# Fitting a minibinder to a Microthrix isomerase

The surface this binder covers, on a putative steroid delta-isomerase from Microthrix, is made largely of loops, with contributions from helices and strands. It is rich in proline, leucine and methionine, with a few charged side chains among them. The starting binder, 80 residues long, lays two helices across it.

Target sequence: MGTTRWTTQVWAERRPGSVSVMSADPAAILSAVESYIKFFSTNDRAGYLSLFADDAWVEDPVGSPKHQGLDAIGAFWDGSRELAPEIELRLIKVNVCGGEVAFLMEIRPMLGDQQMVMTAIDVMTFDDDARVTTLRAYFDMSEMRLADD

Starting binder: GEDEEDEEELYEYRVSFLRRIATAIAKAFYKAGASKDEVEEVLEEFLKRFAKLAGGDSDDEEVEEIMEEAIEVYDELKKE

Here is the predicted structure of the unmutated complex.
Amino acid sequence: MGTTRWTTQVWAERRPGSVSVMSADPAAILSAVESYIKFFSTNDRAGYLSLFADDAWVEDPVGSPKHQGLDAIGAFWDGSRELAPEIELRLIKVNVCGGEVAFLMEIRPMLGDQQMVMTAIDVMTFDDDARVTTLRAYFDMSEMRLADD
Amino acid sequence: GEDEEDEEELYEYRVSFLRRIATAIAKAFYKAGASKDEVEEVLEEFLKRFAKLAGGDSDDEEVEEIMEEAIEVYDELKKE
Repeated sequence: MGTTRWTTQVWAERRPGSVSVMSADPAAILSAVESYIKFFSTNDRAGYLSLFADDAWVEDPVGSPKHQGLDAIGAFWDGSRELAPEIELRLIKVNVCGGEVAFLMEIRPMLGDQQMVMTAIDVMTFDDDARVTTLRAYFDMSEMRLADD
Repeated sequence: GEDEEDEEELYEYRVSFLRRIATAIAKAFYKAGASKDEVEEVLEEFLKRFAKLAGGDSDDEEVEEIMEEAIEVYDELKKE
């Protein structure tokens, strides 16, 4: 009967770098941004909300009250659509870094028969399933102008 | 309750934010060469949407004040 005192426990201890670091796949993050642009531009509320984690929040613009959770985010969408029923977003540039993304876009709402345009930078963080956990938007309203095209 | 006070603060923030949007609209149309009448027309459309968003109970006086403020911005830009 061998002694159990001789334990050659070669165990794969979890190392911070060797354990599955659960960050969203960069390709999934890029796809989420493209979906955000599409759902917003096509007025797809259900698609838009499906991009967010249940406990996500939106600060849009930065410095305004946060919209915490899907109900508040949906209410913010509804208010934005009431003010501008037709909004086109055009993605200009996107940088995925460290499980986060920053992207520059044009925001082109219709007002009457005129299209307005301004730019915004959005920054998003993600959970491991590439659902948006936070969204911050940066823009300067004074840059709004009539679109040339 | 306290939830009602939070809702009032959010409403006042939204109104203030919408005043800035109306000002931005007036500036944008001025820069594009629009007449004052054109600016008034688009602002009336925008402010109708705001009143609807506020549940139809928005004070007509508040809407008129926002219009007047935005038109004053147009007039000031024209003086310059």

Each variant makes one or more swaps in the incumbent, the best binder so far. All structures and binding changes here are predicted, not measured.

## 1. I21L

The I21L variant, set against the starting design, is predicted to be a stronger binder. Isoleucine at this first-helix position rests against the target's M141, while leucine also reaches M144. Moving the side chain's branch outward may suit these flexible methionines in this setting, though binder R20 also gains contact with target M141. This variant becomes the incumbent.

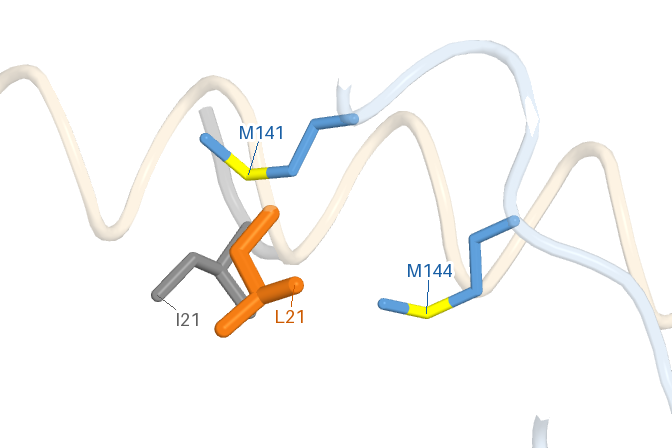
I21L beside target M141 and M144, with the old side chain in gray, the new one in orange and target residues in blue. Here and below, any dashes link polar atoms that lie close in one sampled model; the text follows the consensus of the predictions, so the two can differ.

## 2. F29I and K52E

What F29I and K52E produce is weaker predicted binding. On the first helix, F29 spans target Q114, M116 and L146, whereas isoleucine only grazes L146. On the second, K52 lies against target E82, and glutamate loses that contact, plausibly through charge repulsion. Either swap could be responsible, and neither is kept.

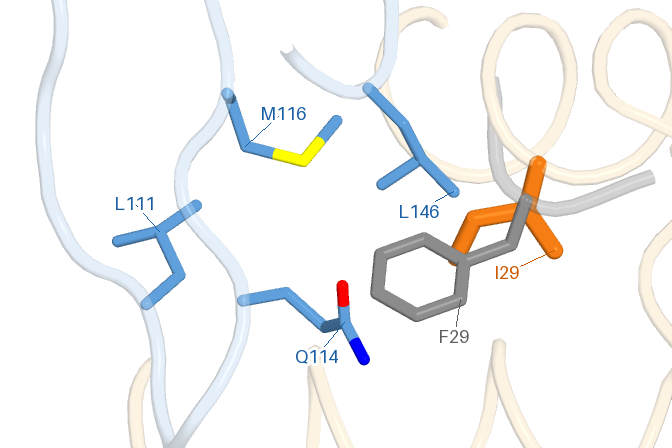
F29I with target L111, Q114, M116 and L146.

## 3. R20N and L21I

R20N with L21I earns a flag for possible affinity loss in the prediction. The short asparagine hardly reaches target M141, where arginine rested, and isoleucine gives up target M144. Thinner coverage of the methionines may be the cost, but the two effects cannot be separated. The incumbent stays.

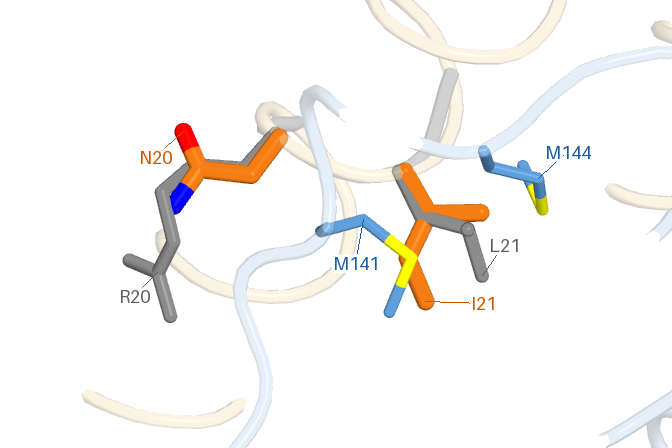
R20N and L21I with target M141 and M144.

## 4. A32P

Introducing A32P sharply lowers the binder's predicted affinity. A32, late in the first helix, sits against target L146, and with proline no reliable binding arrangement emerges. Proline lacks the backbone hydrogen that helices use for bonding, so distortion may add to any misfit. Alanine stays.

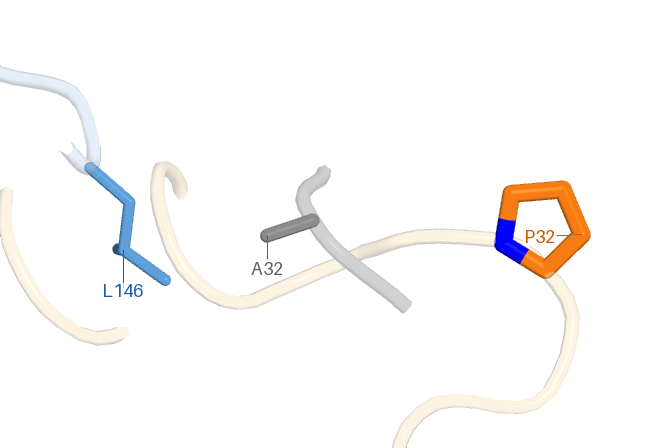
A32P laid onto the incumbent's pose, beside target L146.

## 5. A24Y and A32L

When A24Y and A32L enter the incumbent, modelled binding is greatly weakened. These first-helix alanines touch target M141 and L146, respectively. The larger replacements may crowd the interface, but the complex is too uncertain to show how, and neither swap can be singled out. Both are dropped.

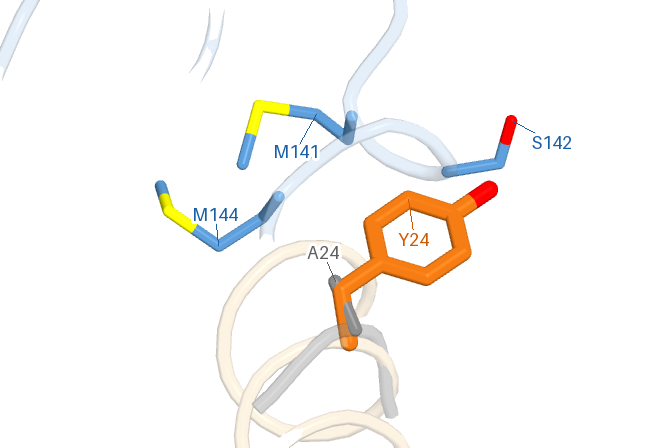
A24Y with target M141, S142 and M144.

## 6. A32T

The A32T variant is predicted to bind far more weakly than the incumbent. Alanine's contact with target L146 gives way to an uncertain placement of the whole binder. Threonine is polar and branches next to the backbone, which may suit neither the helix nor its greasy neighbor. The swap is discarded.

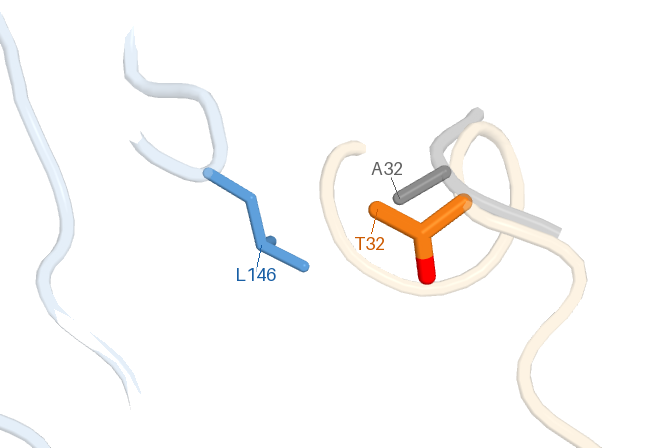
A32T overlaid on the incumbent's pose, with target L146.

## 7. F17L

F17L produces much weaker computed binding. From the first helix, F17 lies against both F139 and M141 of the target, and leucine retains only M141. Binder R20 also loses target M141, while binder R49 gains a hydrogen bond to the backbone of target L83. Losing the contact between aromatic rings is a likely cause, and F17 stays.

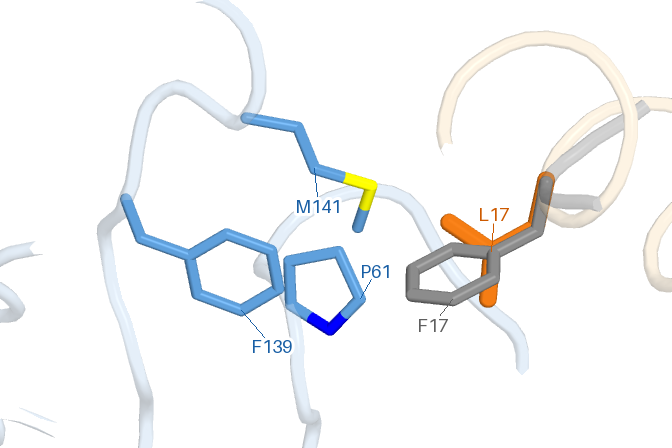
F17L with target P61, F139 and M141.

## 8. Y13W and A34K

The prediction flags Y13W with A34K as a possible affinity gain. On the first helix, tryptophan keeps tyrosine's contacts with target S64 and P65 and adds P61. In a binder loop, lysine reaches target L146, where alanine had no lasting contact. Binder L10, F17 and F50 also pick up target P65, P61 and L83, respectively.

Broad aromatic rings pair well with prolines, and lysine's hydrocarbon stem can lie along a leucine, so either swap may help. Both pass into the new incumbent.

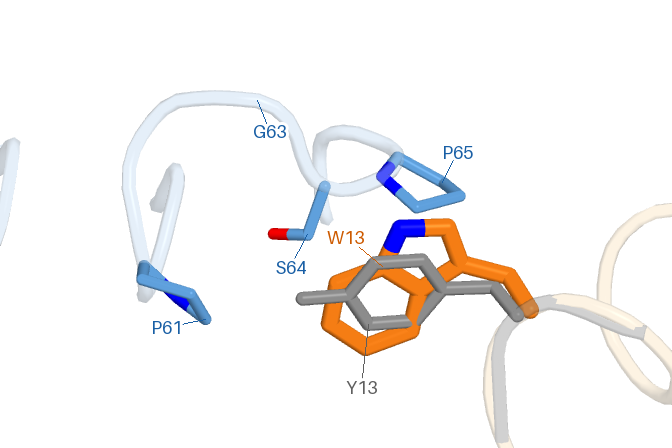
Y13W with target P61, G63, S64 and P65.

## 9. A32L

Introducing A32L alone greatly lowers predicted affinity. Where alanine sat against target L146, leucine leaves the binder without a dependable placement. Leucine is hydrophobic and comfortable in helices, which suggests that local fit matters here beyond polarity or helix stability. The incumbent holds.

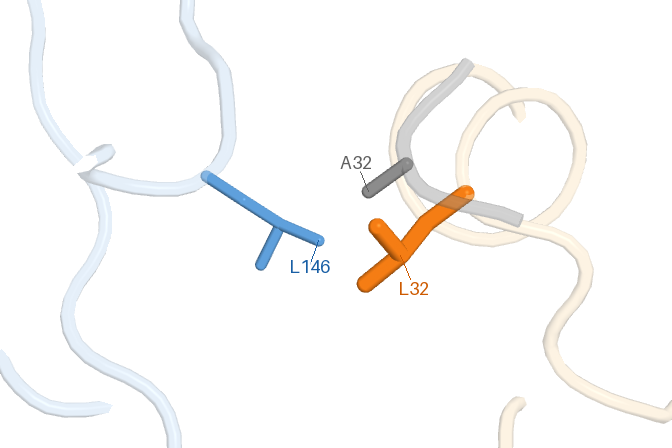
A32L beside target L146.

## 10. F29L

When F29L is introduced, predicted binding is essentially unchanged. Leucine keeps target M116 but releases Q114 and L146, and binder K34 and V42 lose target L146 and L111, respectively. Hydrophobic contact with M116 may be the part of phenylalanine's job that counts. With no clear gain, F29 stays.

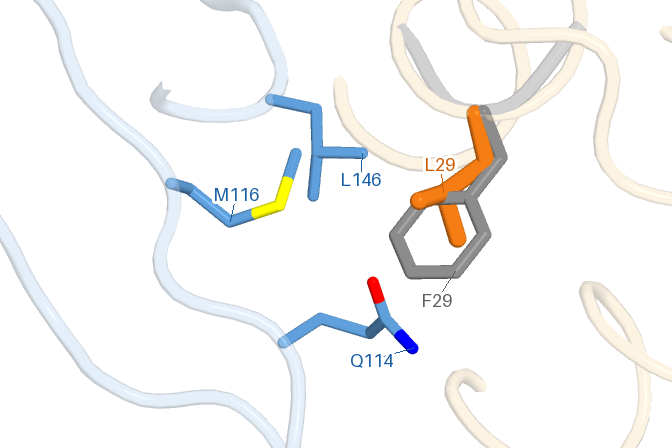
F29L with target Q114, M116 and L146.

## 11. L21F and F29S

The variant carrying L21F and F29S is a weaker predicted binder than the incumbent. F21 touches the same target methionines as leucine, but the small, polar S29 loses target Q114 and M116 and merely brushes L146. Other contacts shift too, with binder F17 and F46 leaving target P61 and L111. The result fits a role for M116 without isolating it, and neither swap is kept.

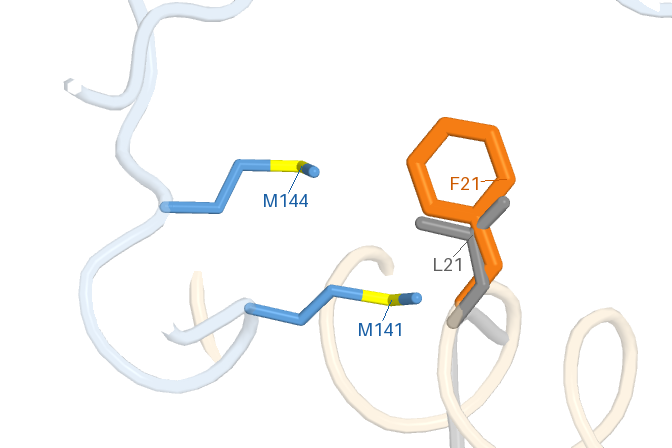
L21F with target M141 and M144.

## 12. F50W

What F50W produces is about the same predicted binding. Either ring at this second-helix position rests on target L83. The larger tryptophan finds no additional partner, which may be why it adds nothing, and F50 remains.

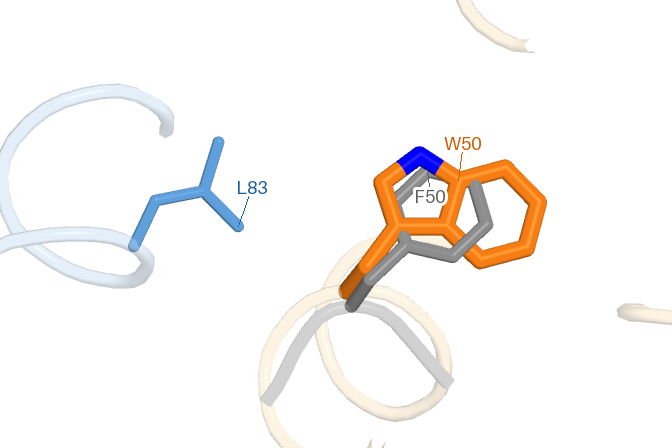
F50W beside target L83.

## 13. R20Y and A32V

R20Y with A32V is flagged for a possible loss of computed affinity. Tyrosine keeps target M141 and adds a hydrogen bond to D140, while valine still touches target L146. Binder K52 gains a salt bridge with target E82, and binder L21 loses target M144. These contacts do not clearly explain the decline, though earlier variants make replacing A32 a suspect. Both swaps are dropped.

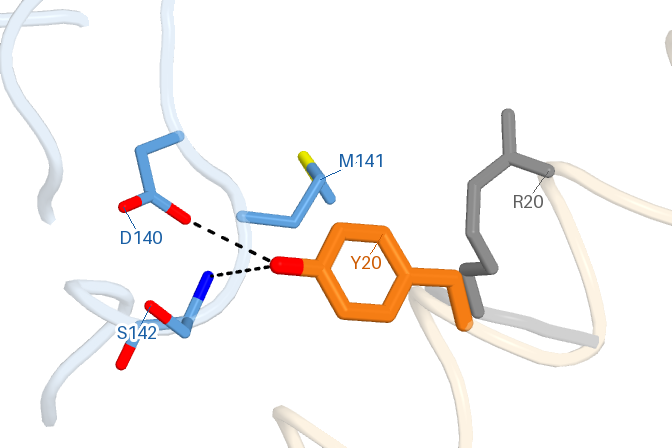
R20Y with target D140, M141 and S142.

## 14. L21I

Introducing L21I keeps predicted affinity about level. Isoleucine holds target M141 but not M144. Binder R20 also loses M141, while binder K52 forms a salt bridge with target E82. Leucine's earlier advantage thus seems to depend on the surrounding design, or is offset here by the salt bridge. L21 stays.

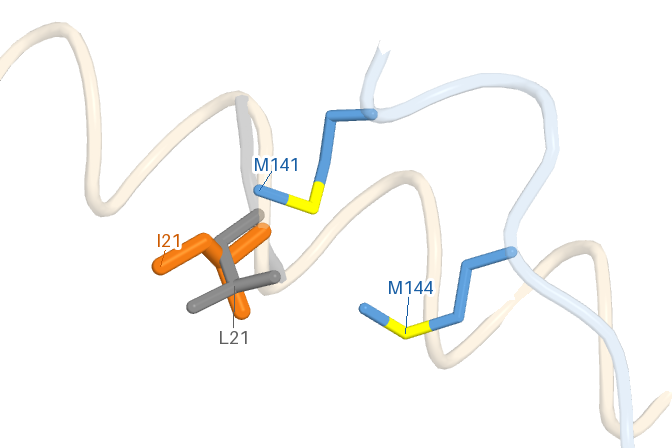
L21I with target M141 and M144.

## 15. A32W

When A32W enters the incumbent, modelled binding is weakened. Tryptophan preserves alanine's contact with target L146 and extends to D148, yet the extra reach brings no net benefit. It costs less than leucine or threonine did, so size alone cannot explain this position. Alanine is retained.

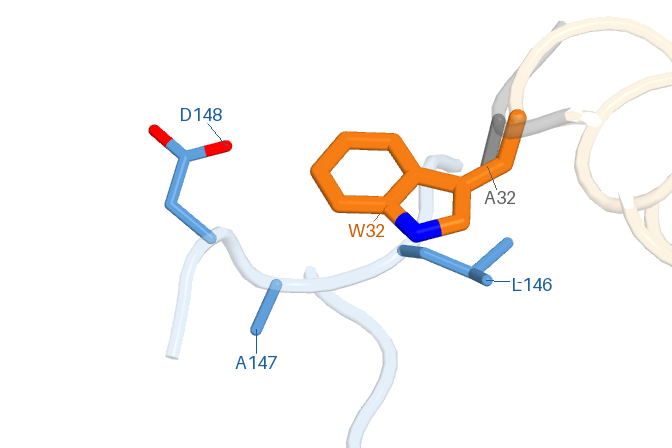
A32W with target L146, A147 and D148.

## 16. L18V

The L18V variant, set against the incumbent, is predicted to be a stronger binder. This first-helix position touched target L83 in the starting design, but has no persistent target contact in either the incumbent or the variant. Binder K52 gains packing and a salt bridge with target E82, while binder F17 and L21 lose target P61 and M144. The contacts do not settle the cause, though a subtle repositioning of the helices is possible. The swap is kept.

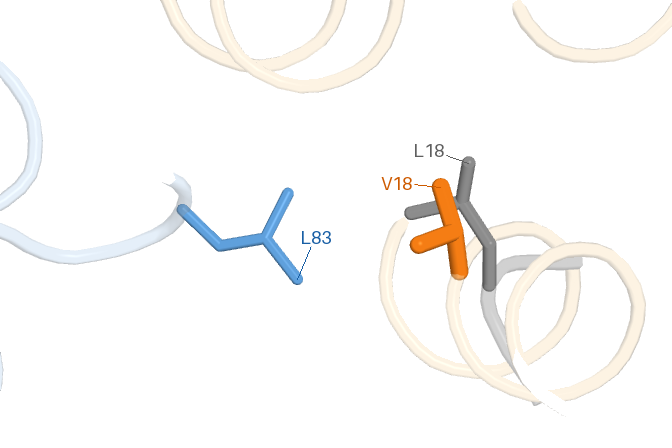
L18V with target L83.

## What this target wants

The best design carries Y13W, L18V, I21L and A34K. It is predicted to bind far better than the starting design, with a confidently modelled interface.

Final binder: GEDEEDEEELYEWRVSFVRRLATAIAKAFYKAGKSKDEVEEVLEEFLKRFAKLAGGDSDDEEVEEIMEEAIEVYDELKKE

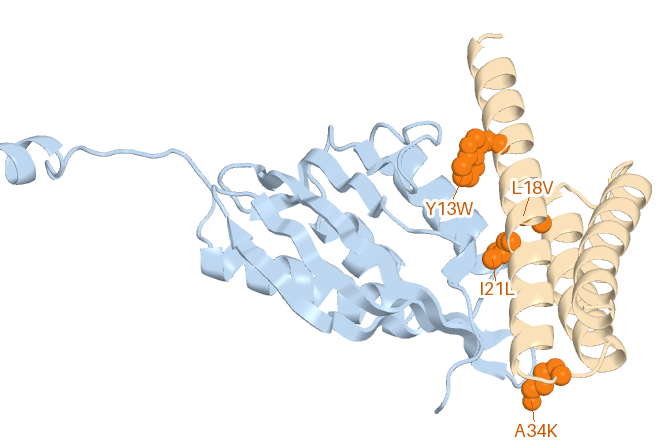
The final complex, with the target in pale blue, the binder in pale orange and side chains that differ from the start as orange spheres.

The predictions favor a largely hydrophobic face on the binder's first helix. Position 17 prefers phenylalanine to leucine against target F139 and M141. Position 21 takes leucine beside target M141, with isoleucine comparable in one setting. Position 29 accepts phenylalanine or leucine, both of which reach target M116. W13 against the target's proline-rich loop and K34 against target L146 are favored as a pair, and valine is favored at 18, apparently indirectly.

On the second helix, V42, F46, F50 and L53 provide hydrophobic cover for target L83 and L111, while the positive R49 and K52 meet target E82. Most of these positions are untested, and enlarging F50 to tryptophan brings no predicted gain.

Above all, the predictions favor leaving alanine at binder position 32, against target L146, since every variant replacing it fares worse. They also argue against F17L and, less firmly because these swaps came only in pairs, against isoleucine or serine at 29, glutamate at 52 and asparagine at 20.